# Minibinder mutations against (S)-2-haloacid dehalogenase 4A

The target was (S)-2-haloacid dehalogenase 4A from Pseudomonadota.

Target sequence: MAEPRLAPAGSVAGQRGGLARLKAGHIIATLSNGNTSLLLNMAKYAGLPWDAILGAEAAQAYKPMPQAYLRTAELLDLPPERICLVAAHNGDLAAARRCGFKTAFITRPREFGPNQQTDLLAEQDWDWVARDLVELAGILGC

Starting minibinder: MKNGERRIILFDSGETIDLYYSLLSEKNKKKFREVEDTFSDEELFEILLELLKEDAEDEREAA

Here is the predicted structure of the unmutated complex.
Amino acid sequence: MAEPRLAPAGSVAGQRGGLARLKAGHIIATLSNGNTSLLLNMAKYAGLPWDAILGAEAAQAYKPMPQAYLRTAELLDLPPERICLVAAHNGDLAAARRCGFKTAFITRPREFGPNQQTDLLAEQDWDWVARDLVELAGILGC
Amino acid sequence: MKNGERRIILFDSGETIDLYYSLLSEKNKKKFREVEDTFSDEELFEILLELLKEDAEDEREAA
């Protein structure tokens, strides 16, 4: 309980809790086409514990170009197979897998929102499939 | 995690949006849902930042 809020117990057990569990066993970072400064400010206001803010600016290439993934692996000094992309869209995972990344598919990215018509089901045998980050953390042993 | 092999886990834009959305107040979740279909992921990040700031200000005033 690092930061009490209007509903501290319930909200801590949700997405924030899943992310914290993943961080305990792994380095966690964004891989986004958005601006680094924007994402950094968002992390500060939300209190999310990213180890790094990565994406198009760091890689000097936008997803889904292969350079976005391969340059990121070079920056991390890791072979692509030691890096896992978590996403809710099959196309994003396919692009990363073509570059050698491991893949984790989240089937329930939000409990609500607009009527989702795509990416309802896994289109490949992704390395991991989970409903949310709490389940993913469990699958990965966190 | 007892098995020891550490990987680096990267989160795609859509999953990152979903994370930040989940942390919004109910008032600001409703605001976000009203507009999310009309904007790109990058624009949605800007909207999320403003809503997160609003929630942080509200919480500070309530404390």

All structures and binding outcomes here were computed, and none has been checked by experiment.

## The strand and the flanking helices

The first candidate combined I8F, L10Y and L49T. In the binder's strand, Ile8 lay against the target's Ile27, Leu76 and Leu78, and Leu10 against Ala29, Leu31 and Ile83. Leu49, in the binder's third helix, met the target's Leu38, Asn41, Met42 and Tyr45. Predicted binding was weaker, so the starting design remained the reference, the best design to that point. The model could not place this binder reliably. Two new aromatic rings may have crowded the strand, though Thr49 could share the blame.

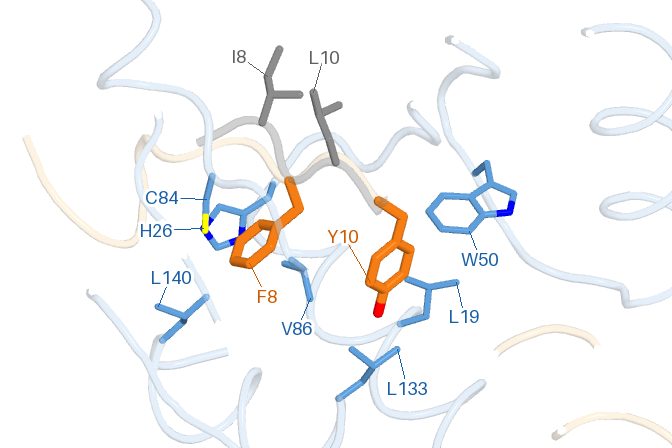
L10Y and I8F near the target's Trp50, Cys84 and Val86, with old side chains gray, new ones orange and target residues blue. Each close-up shows one of several predicted models, with close polar atoms joined by dashes; the text goes by what most predictions agree on, which may be fewer bonds.

Next came D37E and E59D. The binder's loop residue Asp37 only grazed the target's Pro114, and Glu59 in the third helix had no lasting partner. Predicted binding was essentially unchanged, and neither mutation was kept. Both replacements stayed clear of the target, as seems natural for conservative swaps at the periphery.

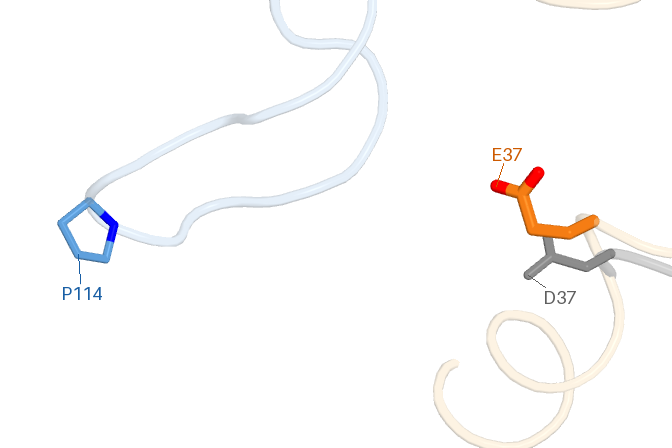
D37E beside the target's Pro114.

S13D changed a serine in the binder's first helix that hydrogen-bonded to the target's Ser32. This candidate outperformed in silico and became the reference. Asp13 kept that bond, added one to the backbone of the target's Asn33 and formed a salt bridge with Lys63. A carboxylate probably suited the spot because it could accept hydrogen bonds while pairing with the nearby positive charge.

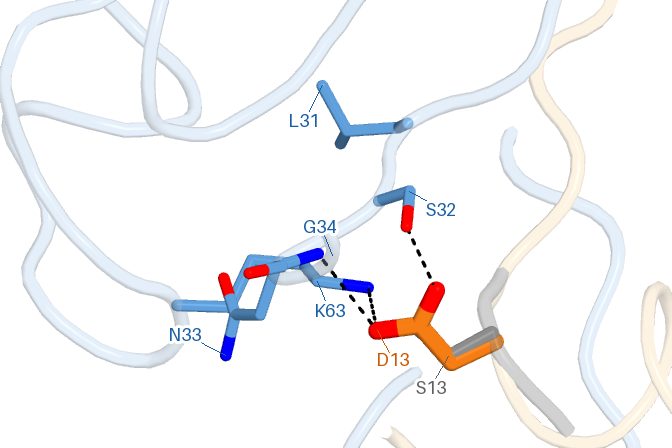
S13D with the target's Ser32, Asn33 and Lys63.

R7E, F11G and E36K followed. The binder's Arg7, just before the strand, rested on the target's Arg82 and Trp128, while Glu36 formed a salt bridge with Arg110. Phe11, in the strand, sat among the target's Leu19, Ile28, Trp50, Val86 and Leu133. By the model, this candidate was far less likely to bind, and it was dropped. Gly11 retained only backbone hydrogen bonds, Glu7 lost Trp128, and Lys36 traded the salt bridge for contact with the target's Phe112. Emptying the hydrophobic pocket was the likeliest cause, although the charge reversals could have contributed.

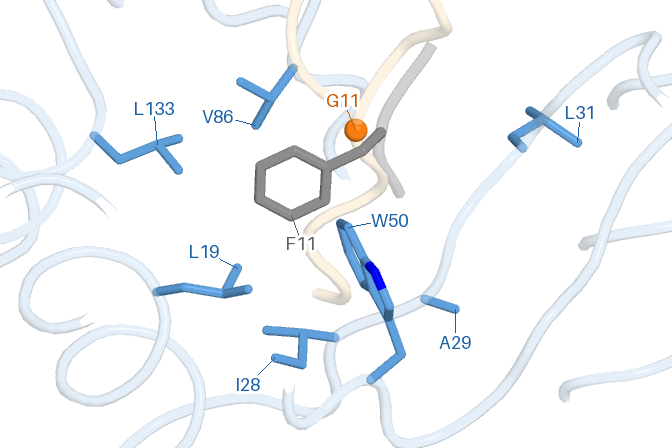
F11G among the target's Leu19, Ile28, Trp50, Val86 and Leu133.

Another candidate carried R7K, I8V and D18N. The binder's Arg7 and Ile8 touched the target's Arg82 and Trp128, and Ile27, Leu76 and Leu78, respectively, while Asp18 in the first helix paired with Arg110. Predicted binding was stronger, and all three mutations entered the reference. Lys7 met the target's His26 and made a backbone hydrogen bond with Ile27, Val8 added Ile83, and Asn18 stayed against Arg110 without the salt bridge. The strand may have seated better, but no single mutation could be credited.

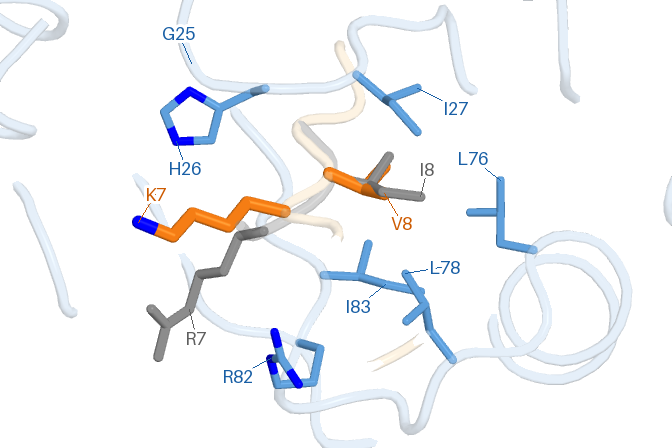
I8V and R7K near the target's His26, Ile27, Leu76, Leu78 and Ile83.

L49K altered the binder leucine lying along the target's helical Leu38, Asn41, Met42 and Tyr45. The model saw little difference, and the reference stood. Lys49 reached the same residues, presumably because its aliphatic stem could substitute for leucine while its charge stayed exposed.

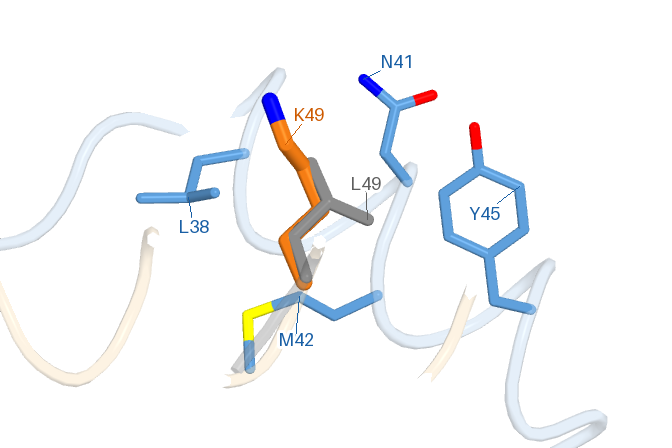
L49K against the target's Leu38, Asn41, Met42 and Tyr45.

D13N, D37L and A56M were tried together. The binder's Asp13 engaged the target's Ser32, Asn33 and Lys63, Asp37 brushed Asn115, and Ala56 in the third helix touched Tyr45. The candidate underperformed in silico and was set aside. Asn13 preserved the hydrogen bonds but reduced the Lys63 salt bridge to a hydrogen bond, while Leu37 and Met56 lay against Asn115 and Tyr45. Losing the charge would fit the earlier gain from S13D, though it was not tested alone.

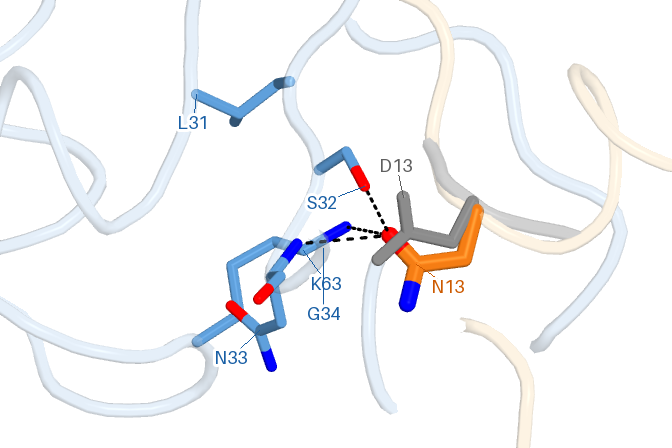
D13N with the target's Ser32, Asn33 and Lys63.

L10F, F11V and D13H changed closely spaced binder residues: Leu10 against the target's Ala29, Leu31 and Ile83, Phe11 in the pocket by Trp50, and Asp13 at Lys63. Predicted binding was much weaker, and none was retained. Phe10 reached further, to the target's Leu54, Thr72, Leu76 and Phe101, but Val11 kept only Trp50 from its pocket and His13 only the bond to Ser32. The extra contacts apparently could not offset an underfilled pocket and a lost salt bridge, and the larger ring may itself have crowded the site.

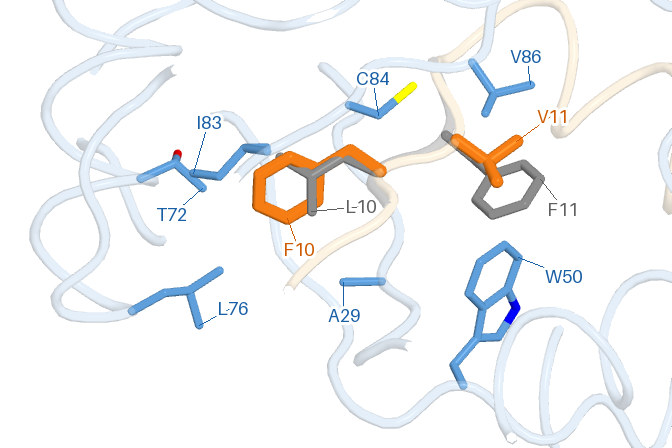
L10F and F11V near the target's Ala29, Trp50, Thr72, Leu76, Ile83 and Val86.

L52F enlarged a residue of the binder's third helix that touched the target's Met42 and Ala46. Modeled binding weakened, so leucine stayed. Phe52 kept Ala46 but exchanged Met42 for Tyr45, and the binder's Tyr21 lost the target's Glu111 and Phe112. The rigid ring may have fitted this helical surface poorly and nudged the binder.

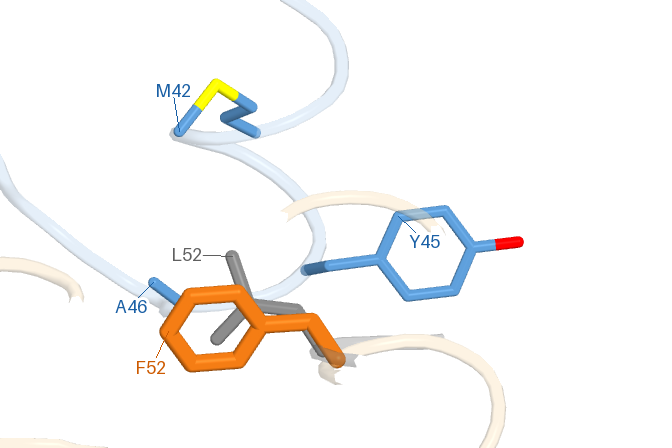
L52F beside the target's Met42, Tyr45 and Ala46.

## The strand and the first helix

R6A and T16L replaced two loosely engaged binder residues. Arg6, in the opening loop, skimmed the target's Ile27, Leu76, Asp77, Leu78 and Arg82, and Thr16 in the first helix hardly reached Thr30 and Leu39. The pair was more likely to bind, by the model, and joined the reference. Ala6 met the target's Cys84, Leu16 settled against Thr30 and Trp50, and the binder's Glu5 and Lys7 gained backbone hydrogen bonds with Arg82. Better hydrophobic filling, a better seated loop or both could explain the gain.

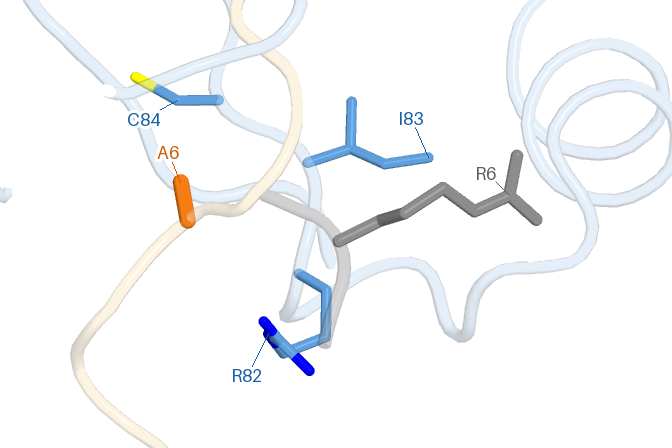
R6A near the target's Arg82, Ile83 and Cys84, with the old binder overlaid on the new pose.

L23V and E36V came next. Leu23, in the binder's first helix, contacted the target's Val12, Arg16 and Leu48, while Glu36 now only brushed Pro114 and Asn115. The result was level with the reference in silico, and neither was adopted. Val23 retained just Arg16, and Val36 found the target's Phe112. Either these contacts mattered little or the loss and gain cancelled.

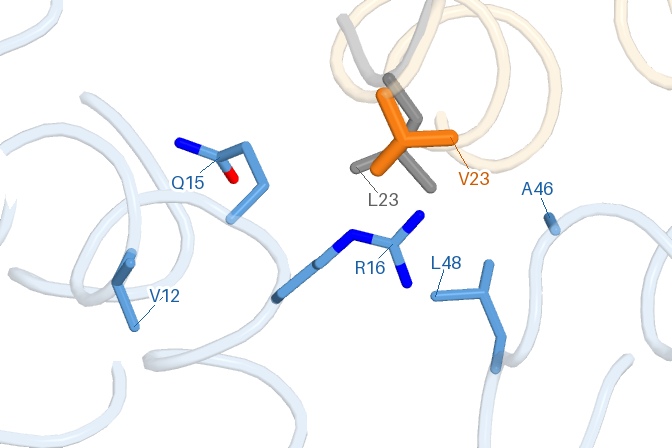
L23V near the target's Val12, Arg16 and Leu48.

L10A, on its own, trimmed the binder leucine facing the target's Ala29, Leu31 and Ile83. Predicted binding hardly moved, and the reference was unchanged. Ala10 still touched Leu31 and kept its backbone hydrogen bonds with the target's Cys84 and Val86. This position seemed to depend more on strand pairing than on side-chain size.

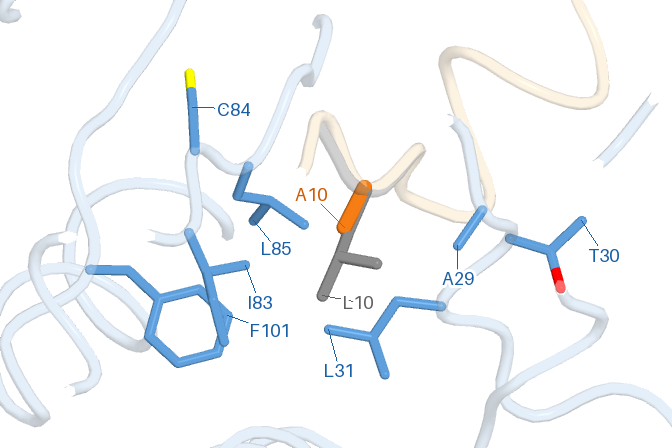
L10A among the target's Ala29, Leu31, Ile83 and Cys84.

D13E and Y21D both lay in the binder's first helix, where Asp13 bound the target's Ser32, Asn33 and Lys63 and Tyr21 now just grazed Glu111. This candidate underperformed in silico and was discarded. Glu13 reproduced the aspartate's contacts, but the binder's Asp12 lost its own salt bridge to Lys63, and Asp21 found no partner. The longer side chain may have disturbed its neighbor, or an acid near Glu111 may have been unwelcome. The contacts did not settle which.

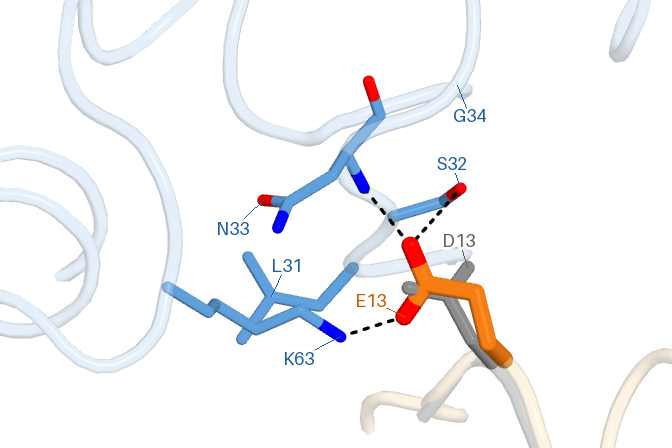
D13E with the target's Ser32, Asn33 and Lys63.

L10A returned alongside D12E and E36V. The binder's Leu10 faced the target's Ala29, Leu31 and Ile83, and Glu36 lay loosely by Pro114 and Asn115. Asp12, just past the strand, paired with the target's Lys63 and touched Leu85, Ala87 and the like-charged Asp92. The model rated the candidate about equal, so the reference held. Ala10 and Val36 behaved as before. Glu12 lost the salt bridge, bonded to the backbone of the target's Ala88 and remained near Asp92, perhaps an even trade.

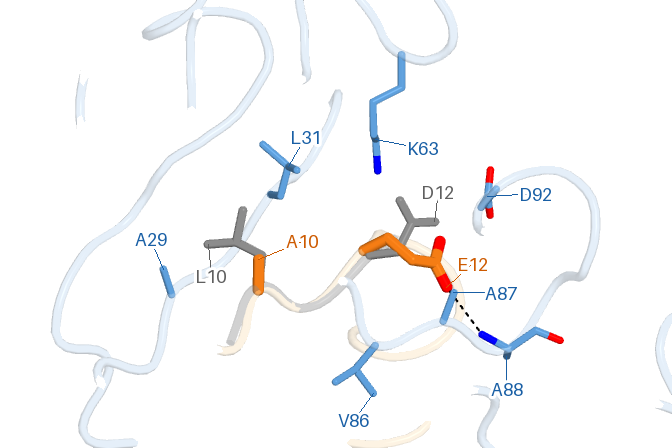
D12E and L10A near the target's Leu31, Lys63, Ala88 and Asp92.

N3A, E5G and E15A shortened three binder side chains. In the opening loop, Asn3 had no stable contact and Glu5 bonded through its backbone to the target's Arg82. Glu15, in the first helix, touched the target's Val86, Ala87 and Ile106 and formed a salt bridge with Arg108. Predicted binding stayed about the same, and the set was not kept. Ala3 brushed the target's Trp128 and Leu140, Gly5 preserved the backbone bond, and Ala15 held only Val86. The Arg108 salt bridge therefore looked dispensable.

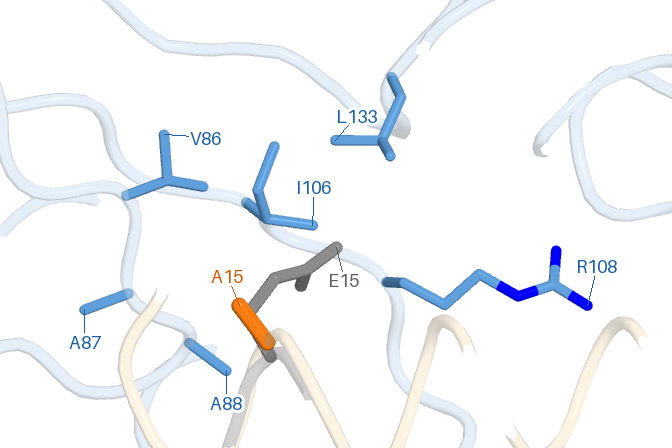
E15A near the target's Val86, Ala87, Ile106 and Arg108.

## Across the strand and both contact helices

L10A and E15A were then combined with F45L. The binder's Leu10 still faced the target's Ala29, Leu31 and Ile83, Glu15 lay by Val86 and Arg108, and Phe45 in the third helix covered Leu38, Leu39 and Met42. The combination outperformed in silico and became the reference. Ala10, Ala15 and Leu45 kept side-chain contact only with Leu31, Val86 and Met42, respectively, while the binder's Lys7 and Val8 gained contacts at the start of the strand. The contacts did not readily explain the improvement, though less bulk may have eased the fit. The alanines had appeared in neutral candidates, which hinted at F45L or the combination without isolating either.

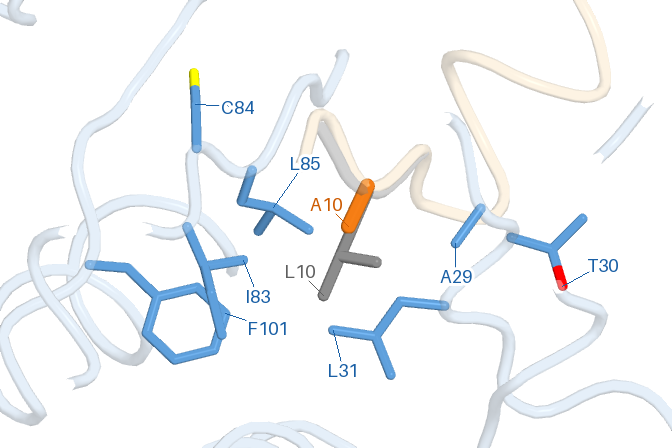
L10A beside the target's Ala29, Leu31 and Ile83.

L19Y was paired with R33S. Leu19 in the binder's first helix nestled among the target's Gln15, Leu48, Trp50 and Leu133, and Arg33 in its second helix leaned on Glu111. Predicted binding was weaker, and both were rejected. Tyr19 hydrogen-bonded to the backbone of Gln15 but lost Trp50, Ser33 left the target, and the binder's Tyr21 lost Glu111 and Phe112. A poorer hydrophobic fit or a looser hold on that target loop could have been responsible.

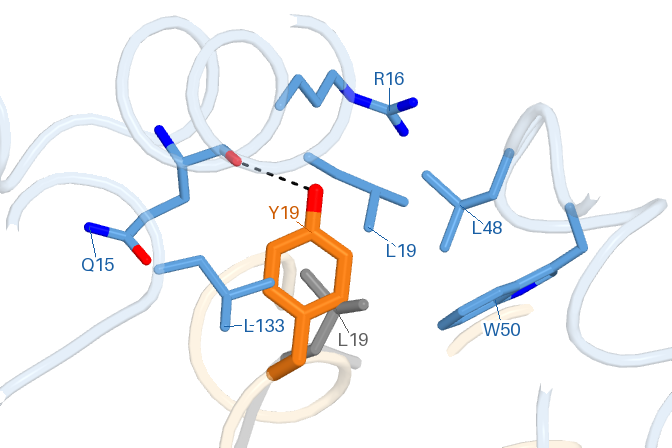
L19Y among the target's Gln15, Leu48, Trp50 and Leu133.

## The complex and the target's preferences

The best design carried R6A, R7K, I8V, L10A, S13D, E15A, T16L, D18N and F45L. It far outperformed the starting design in silico, and its interface was modeled with confidence.

Final sequence: MKNGEAKVIAFDDGALINLYYSLLSEKNKKKFREVEDTFSDEELLEILLELLKEDAEDEREAA

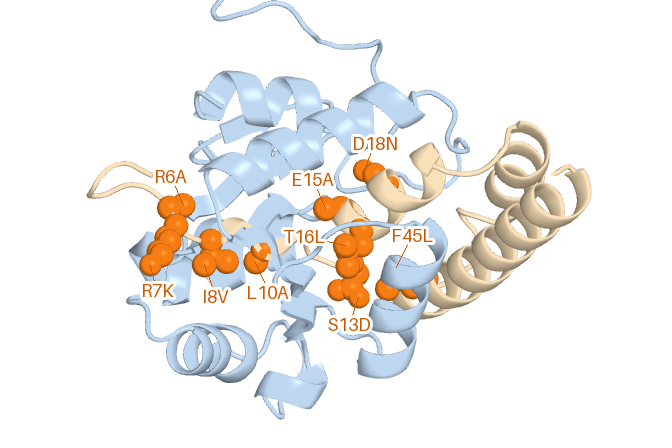
The final complex, with the target pale blue, the binder pale orange and side chains that differ from the start as orange spheres.

The predictions favored a binder strand, at positions 8 to 11, whose backbone paired with the target's Ile27 to Leu31 on one side and Arg82 to Val86 on the other. They favored modest aliphatic side chains at binder positions 8 and 10, a large hydrophobe such as phenylalanine at 11, and leucines at 16 and 19 against the target's Trp50. The best-supported polar choice was Asp13, facing the target's Ser32, Asn33 and Lys63.

Along the target's Leu38 to Ala46 helix, the favored design presented leucines at binder positions 45, 49 and 52, with lysine tolerated at 49. Its Tyr20, never varied, also contacted that helix and hydrogen-bonded to Trp50. Salt bridges from binder positions 12, 15 and 18 appeared expendable.

The model disfavored phenylalanine at 52. With less certainty, because these mutations came in groups, it also argued against aromatic rings at 8, 10 and 19, a small residue at 11, and losing the negative charge at 13.